A phenylalanine sits on a helix of our target, the ELMO domain of bovine ELMO domain-containing protein 1, in a site it shares with leucines, tyrosines and a proline-bearing loop. Facing it is a helical minibinder of 67 residues.

The target reads: QHEEMLLKLWKFLKPNTPLESRISKQWCEIGFQGDDPKTDFRGMGLLGLYNLQYFAERDAAAAQQVLSDSLHPKCSKFSKAEWEKKRMDKAIGYSFAIVGINITDLAYNLLVSGALKTHFYNIAPEAPTLSHFQQTFCYLMHEFHKFWIEEDPMDIMEFNRVREKFRKRIIKQL

The starting binder reads: SYAEEFERRYGSDPRAEAGYDVFLDLKRAGAPDEEVAEALERLGRSLPDPFFDMDALILAVNYWLEQ

Folding the sequences together gives this model.
Amino acid sequence: QHEEMLLKLWKFLKPNTPLESRISKQWCEIGFQGDDPKTDFRGMGLLGLYNLQYFAERDAAAAQQVLSDSLHPKCSKFSKAEWEKKRMDKAIGYSFAIVGINITDLAYNLLVSGALKTHFYNIAPEAPTLSHFQQTFCYLMHEFHKFWIEEDPMDIMEFNRVREKFRKRIIKQL
Amino acid sequence: SYAEEFERRYGSDPRAEAGYDVFLDLKRAGAPDEEVAEALERLGRSLPDPFFDMDALILAVNYWLEQ
Repeated sequence: QHEEMLLKLWKFLKPNTPLESRISKQWCEIGFQGDDPKTDFRGMGLLGLYNLQYFAERDAAAAQQVLSDSLHPKCSKFSKAEWEKKRMDKAIGYSFAIVGINITDLAYNLLVSGALKTHFYNIAPEAPTLSHFQQTFCYLMHEFHKFWIEEDPMDIMEFNRVREKFRKRIIKQL
Repeated sequence: SYAEEFERRYGSDPRAEAGYDVFLDLKRAGAPDEEVAEALERLGRSLPDPFFDMDALILAVNYWLEQ
């Protein structure tokens, strides 16, 4: 069931922190916007959850590192005082789960547009599978994280701009 | 929907129809979504031209999207 997938996602990302209940403010610790993650998957259905759980299960250490960096970004553009103020306002990180949903949308649009055809021909000689799609998701999550750090935006309000710039770069590379 | 897309892409292929019946049985029985999506994926791997045929993958992905 979908709730089992959510519980697995929590377990892999926060193995030392028990989840108090299925409906909990704790979900914000991994980037969901409210107490119930099901409400965050609109538009992508459970495809986003399927991808996030795959990422966290397959490479928990990497997923935990991306999560940690998303909560505590380093920014060289600001003085120490400016950085601490923005960190206190929670204005400079990105939301891990919401980015995962956005990257799922990007991966899906690349898939249905045909942009992944040559890539999958090269890496899936018999047939592309759900695993290959989920591996594309994982790659894009890592690359977006690196891109976000390189762009060094002032705060989360720049998310849409950074996402669109990233999307254009990925399309050119394919 | 994934069902309409399957009929459009594969409706005339007896092997695809047999595989789809297995998928329908799993769905009717209330099988977990992961098992249902994997059945759609296996169906795509059974088709005559798997190297360039993204359709089975897109079906399985659209199933997850609609959940």

All structures and binding effects here are computed predictions, not experimental findings.

That phenylalanine is Phe120, and at the start the binder's fourth helix lays Met54 and Leu57 against it. Further along, Ile58, Val61, Trp64 and Leu65 cover a largely nonpolar surface that includes target Leu47, Tyr108 and Leu111. Each trial changes the best design so far, which we call the template.

Compare the Leu65Ile variant with the starting template: which is predicted to bind more tightly? The template. Leu65, late in the fourth helix, rests against target Met44 and Tyr108. Isoleucine branches closer to the backbone and may fit differently, but the variant has no reliable pose to show why it loses.

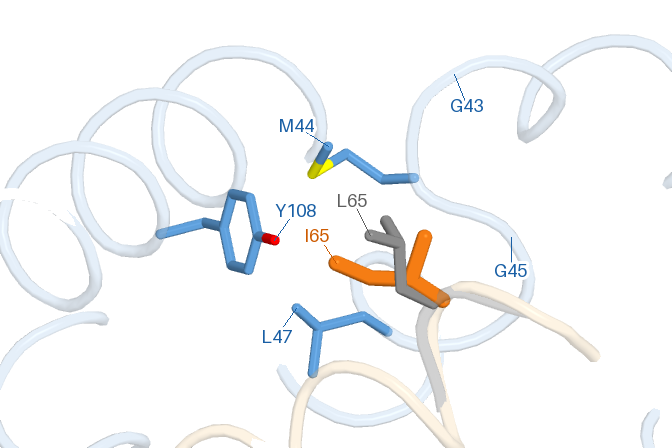
Leu65Ile beside target Met44, Leu47 and Tyr108, with the old side chain gray, the new one orange and target residues blue. Here and below, any dashes link polar atoms that lie close in one sampled model; a bond that most other predictions lack is treated as absent in the text.

Does Ala37Ile/Phe51Tyr/Met54Leu leave predicted binding better or worse? Neither; it looks about equal, and the template stays. In the template, Ala37 of the third helix grazes target Leu130, Phe51 has no lasting partner, and Met54 meets target Phe120 and Pro128. The variant's placement is too uncertain for us to read its contacts.

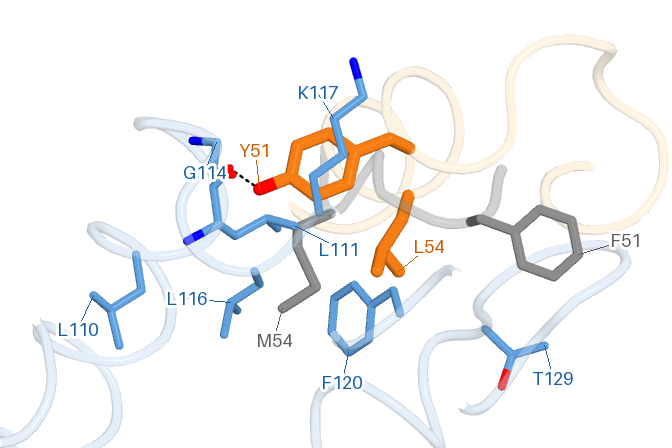
Phe51Tyr/Met54Leu with target Leu111, Lys117 and Phe120, the old binder laid onto the new pose.

How would modelled binding shift if the binder took on Glu41Tyr/Phe52Val? It would likely weaken. Binder Glu41 lies against target Thr129 and hydrogen-bonds to the backbone of Leu130, while binder Phe52 makes no consistent contact. Losing the carboxylate may cost that bond, but with two changes and no dependable pose, the cause stays open.

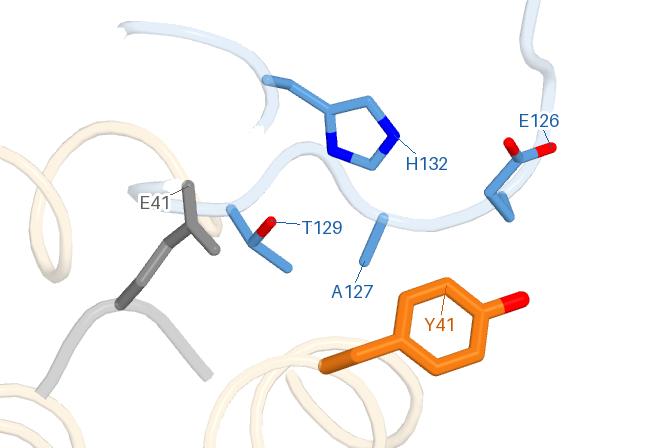
Glu41Tyr with target Glu126, Thr129 and His132, the old binder overlaid on the new pose.

Does the Phe51Asp/Leu65Ile variant gain or lose predicted affinity? It probably loses. Phe51 has no regular target contact to give up, whereas Leu65 touches target Met44 and Tyr108. The isoleucine, already unfavorable alone, could account for the result, though no trustworthy pose confirms this.

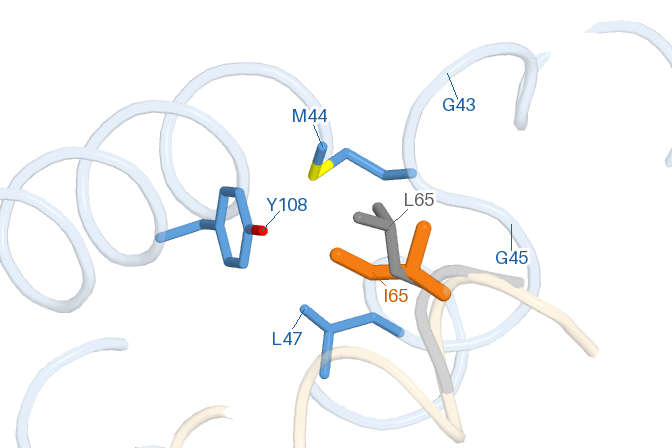
Leu65Ile with target Met44, Gly45, Leu47 and Tyr108.

Can you tell me whether Val61Leu improves on the template? No, computed binding declines. Val61 sits in the middle of the interface among target Leu47, Tyr108, Leu111 and Phe133. A longer side chain may crowd that pocket, an inference from the template alone because the variant cannot be placed with confidence.

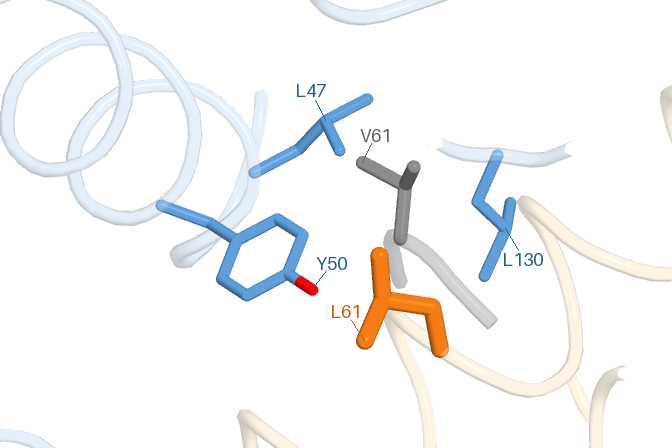
Val61Leu with target Leu47, Tyr50 and Leu130, the old binder laid onto the new pose.

Which is expected to bind more tightly, the Asp33Pro variant or the template? The variant, by a wide margin, and it becomes the template. Asp33, in the third helix, has no stable contact, and proline only brushes target Gln1, so direct contact explains little. Proline may instead steady the beginning of the helix. Elsewhere, binder Pro50 gains a backbone hydrogen bond to target Tyr121, Asp53 reaches target Pro128, and Trp64 replaces Ala60 against target Leu130.

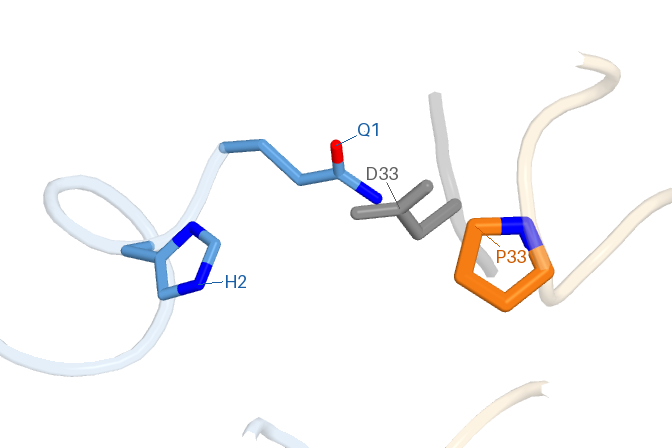
Asp33Pro with target Gln1 and His2.

Is predicted binding better or worse with Met54Ile/Trp64Leu/Leu65Ala? About equal, so the template stands. Ile54 keeps target Phe120 and Pro128 but drops Lys117 and Tyr121. Leu64 stops packing against target Met5 and Leu46, and Ala65 gives up target Met44 and Tyr108 while bonding backbone to backbone with Gly45. New contacts, including binder Pro33 against target Leu46, may offset the losses.

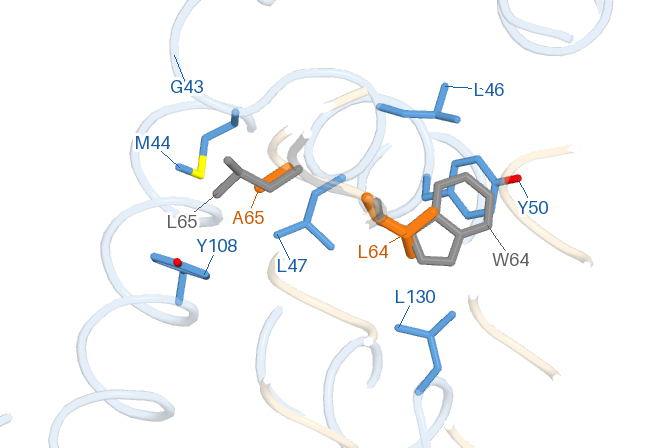
Trp64Leu/Leu65Ala with target Met44, Leu46, Leu47, Tyr50 and Tyr108.

How would modelled binding shift with Trp64Leu alone? It would likely weaken. The broad tryptophan ring spans target Met5, Leu46, Leu47, Tyr50 and Leu130. Leucine covers just Leu47 and Tyr50, and the backbone hydrogen bond to Leu47 goes. Binder Asp53 also leaves target Ala127 and Pro128, so the cost may be spread across the interface.

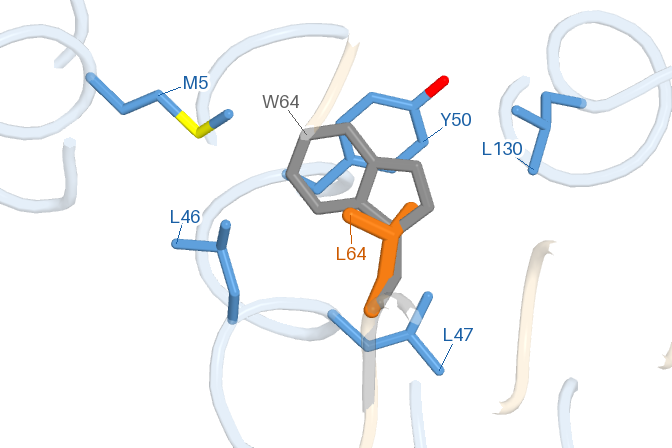
Trp64Leu with target Met5, Leu46, Leu47, Tyr50 and Leu130.

Does Asp53Gln/Trp64Leu gain or lose predicted affinity? It gains a great deal, and both changes enter the template. Where Asp53 lies against target Ala127 and Pro128, Gln53 keeps Ala127 and hydrogen-bonds to the backbone of target Glu126. Leu64 holds its backbone bonds to target Leu46 and Leu47. Since Trp64Leu alone loses ground, glutamine makes the difference, plausibly because its neutral amide can donate a hydrogen bond and avoids a negative charge near the target's glutamate.

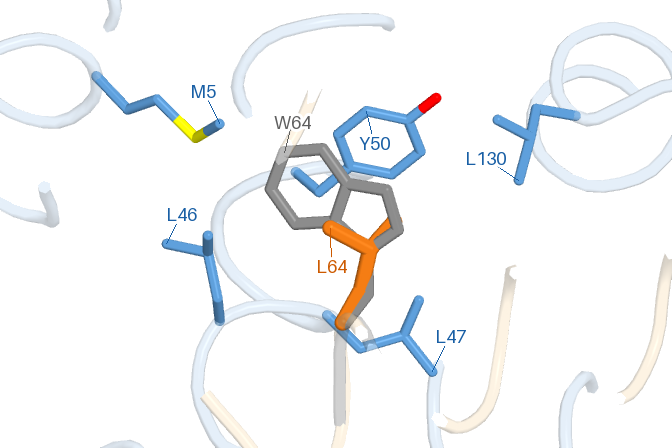
Trp64Leu amid target Met5, Leu46, Leu47, Tyr50 and Leu130.

Against this template, does Glu34Asp/Leu57Tyr improve binding? No, predicted binding declines sharply. Leu57 nestles among target Phe120, Pro128, Thr129 and Leu130, but in the variant the binder shifts and Tyr57 lands on target Met44, Leu47 and Tyr108. Binder position 34 leaves target Met5 and Tyr50 and only skims Val112. Tyrosine may be too large for leucine's pocket, although the trial does not separate the changes.

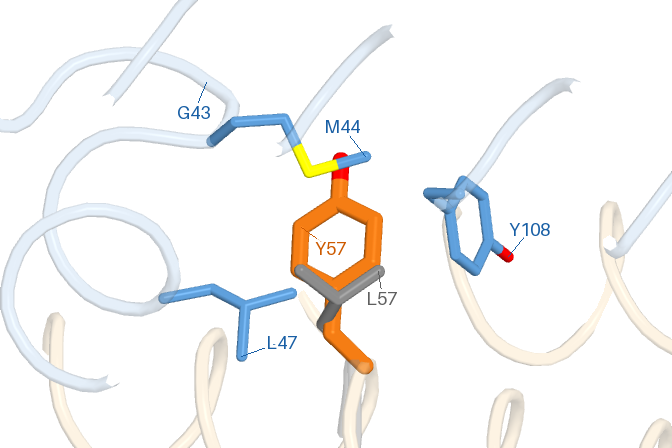
Leu57Tyr with target Met44, Leu47 and Tyr108, the old binder overlaid on the new pose.

Compare Glu34Asp/Leu65Ala with the template: which is modelled to bind more tightly? Neither; they look equivalent. The shorter Asp34 scarcely reaches target Tyr50. Ala65 loses target Met44 and Tyr108, keeps Leu47 and adds a backbone bond to Gly45. Because Glu34Asp is tolerated here, suspicion for the previous loss falls mainly on Leu57Tyr.

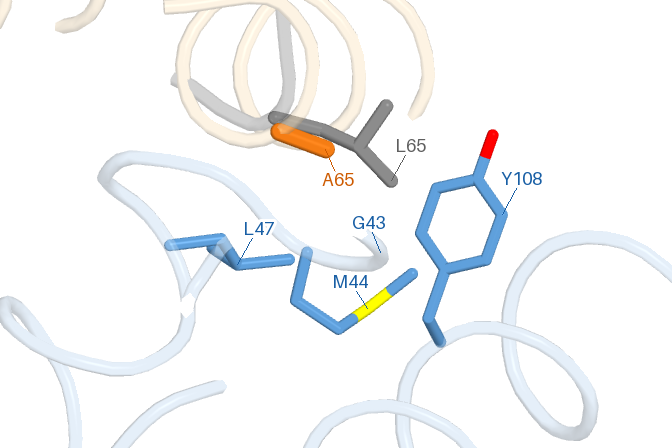
Leu65Ala with target Gly43, Met44, Leu47 and Tyr108.

Does Leu65Ile leave the present template binding better or worse? Neither; the predictions are about equal, and the change is not kept. Both side chains touch target Met44, Leu47 and Tyr108, as suits two nonpolar residues of the same size. The same change is unfavorable in the starting binder, so its effect appears to depend on the surrounding design.

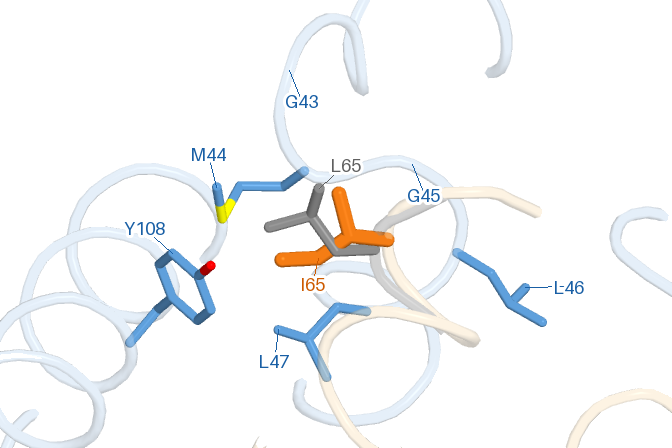
Leu65Ile with target Met44, Leu46, Leu47 and Tyr108.

What would happen to computed binding with Pro33Asp/Ile58Arg? It would weaken greatly. Ile58 lies on target Leu111 and Val112, whereas arginine keeps Leu111 and bonds to its backbone but loses Val112. Asp33 retains proline's contacts with target Gln1 and Leu46 and adds a backbone hydrogen bond to Gln1. Despite the new bonds, removing the helpful proline, putting a charge on a nonpolar patch, or both may explain the fall.

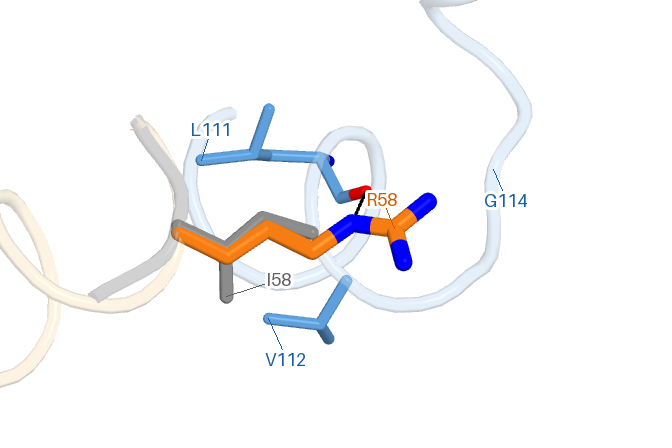
Ile58Arg with target Leu111, Val112 and Gly114.

Does Leu64Val/Leu65Phe gain or lose affinity? Neither; predicted affinity is essentially unchanged. Val64 lacks leucine's backbone bonds to target Leu46 and Leu47 but rests against both, along with Tyr50. Phe65 meets the same target residues as Leu65. This end of the helix seems to accept several nonpolar shapes.

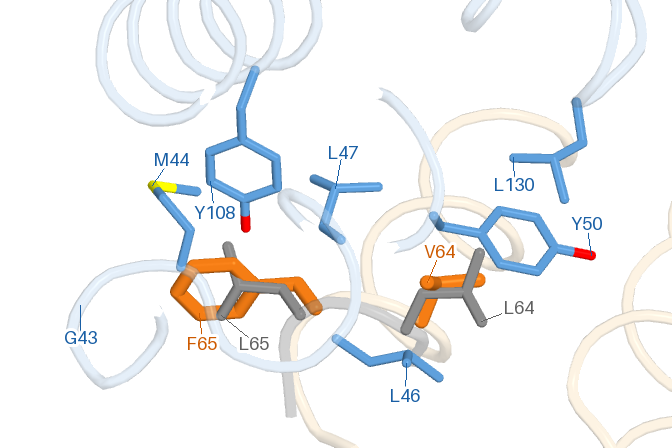
Leu64Val/Leu65Phe with target Met44, Leu46, Leu47, Tyr50 and Tyr108.

Can you tell me if Met54Trp/Leu64Phe improves on the template? No, modelled binding is on a par. Met54 here touches only target Phe120, while tryptophan also reaches Leu111, Leu116, Lys117 and Tyr121. Phe64 adds packing against target Leu46 and Leu130, and binder Glu34 forms a salt bridge with target Lys8. The contacts do not explain why this broader coverage brings no gain.

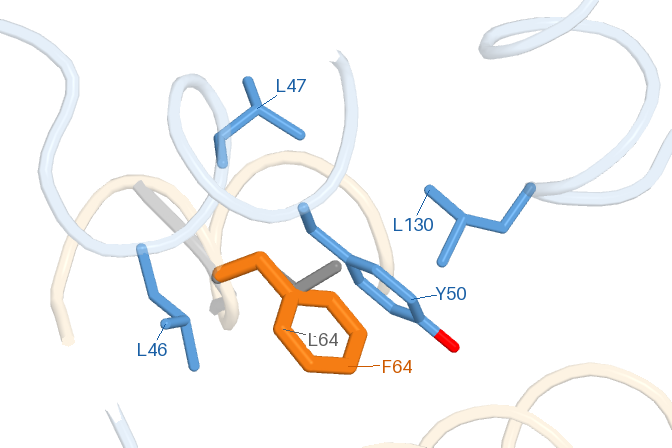
Leu64Phe with target Leu46, Leu47, Tyr50 and Leu130.

Which is predicted to bind more tightly, Ala37Ile/Phe51Asp/Leu65Ile or the template? The variant, and all three changes are carried forward. Ile37 settles against target Leu130, which alanine hardly reaches. Asp51 trades phenylalanine's glancing contacts for a salt bridge with target Lys117, and Ile65 keeps leucine's partners. Binder Arg45 also pairs with target Glu126, and Glu34 hydrogen-bonds to target Tyr50. Leu65Ile alone is neutral on the same template, so the gain probably involves position 37, position 51 or both.

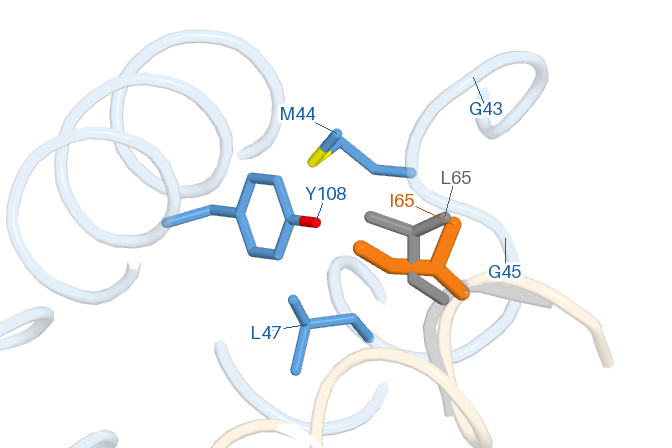
Leu65Ile with target Gly43, Met44, Leu47 and Tyr108.

Does Glu5Arg/Arg9Leu make expected binding better or worse? Neither; it looks about equal. Both positions lie in the binder's first helix and have no sustained contact with the target before or after, which may be why even a charge reversal passes unnoticed.

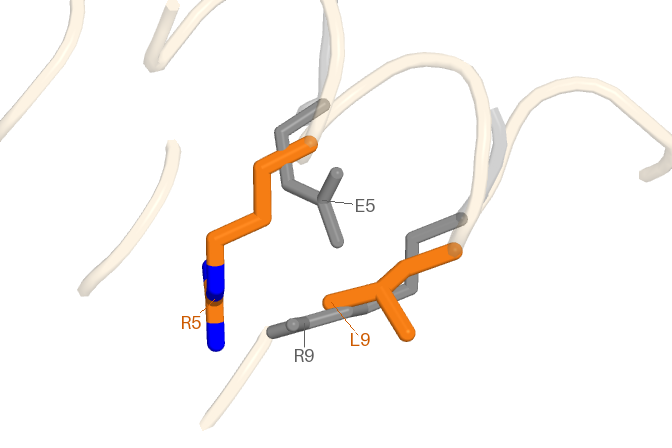
Glu5Arg/Arg9Leu, with no target residue near enough to be drawn.

How would predicted binding shift if the binder took on Ala60Ile? It would probably not shift. Ala60 has no regular partner in this template, and isoleucine reaches target Leu130. That leucine already meets binder Ile37 and Leu64, so further nonpolar cover may add little.

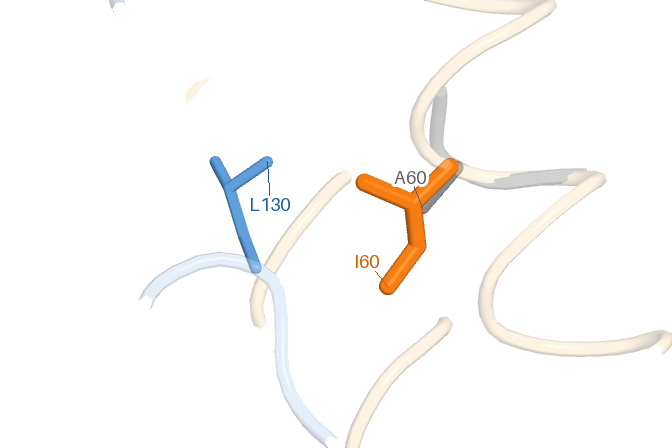
Ala60Ile with target Leu130.

Does Tyr2Arg/Met54Tyr/Ile58Val gain or lose computed affinity? Neither; it stays about the same. Arg2, unlike the tyrosine it replaces, hydrogen-bonds to target Tyr108 and touches Val112. Tyr54 spreads beyond target Lys117 and Phe120 and bonds to the backbone of Leu111, while the smaller Val58 loses target Val112. Binder Pro33, Arg45 and Asn62 also lose packing, so gains and losses may cancel.

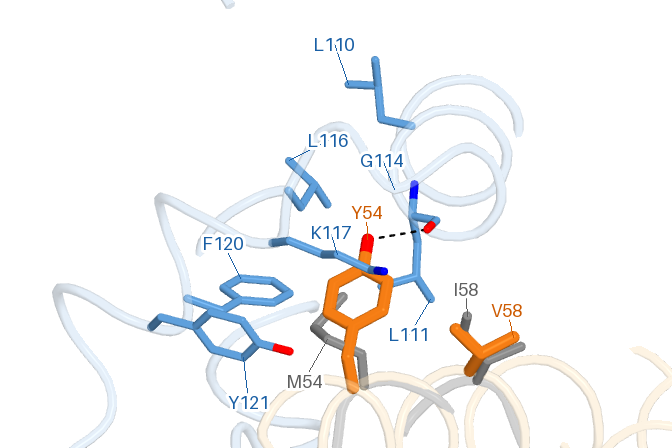
Met54Tyr/Ile58Val with target Leu111, Lys117, Phe120 and Tyr121.

The best design overall carries Asp33Pro/Ala37Ile/Phe51Asp/Asp53Gln/Trp64Leu/Leu65Ile. It is predicted to bind far better than the start, with a confidently modelled interface.

Its sequence reads: SYAEEFERRYGSDPRAEAGYDVFLDLKRAGAPPEEVIEALERLGRSLPDPDFQMDALILAVNYLIEQ

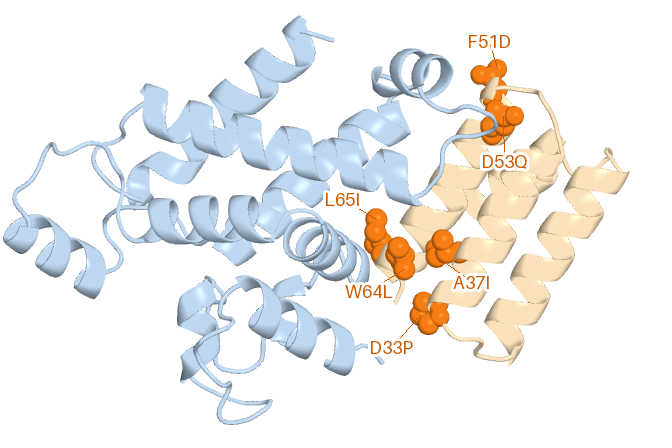
The whole final complex, with the target pale blue, the binder pale orange and side chains that differ from the start as orange spheres.

What, then, does this target want from a binder? The predictions favor a helix with a core of moderately sized nonpolar side chains: Leu57 against target Phe120 and Pro128, Ile58 on target Leu111 and Val112, and Val61 among target Leu47, Tyr108, Leu111 and Phe133. They disfavor leucine at 61. Tyrosine at 57 and arginine at 58 also look best avoided, though each is tested only alongside another change. Binder positions 54, 64 and 65 accept varied nonpolar or aromatic residues, depending on the rest of the design, and extra bulk there or at 60 brings no predicted gain on the later templates.

Around that core, the predictions favor proline at binder position 33 and glutamine at 53, beside target Ala127, although the glutamine's hydrogen bond does not persist in the final model. They also favor Ile37 on target Leu130 together with Asp51 opposite target Lys117. The polar contacts worth preserving in these models run from binder Glu41 to the backbone of target Leu130, from Arg45 to target Glu126, from Glu34 to target Tyr50, and from Asn62 to target Tyr108.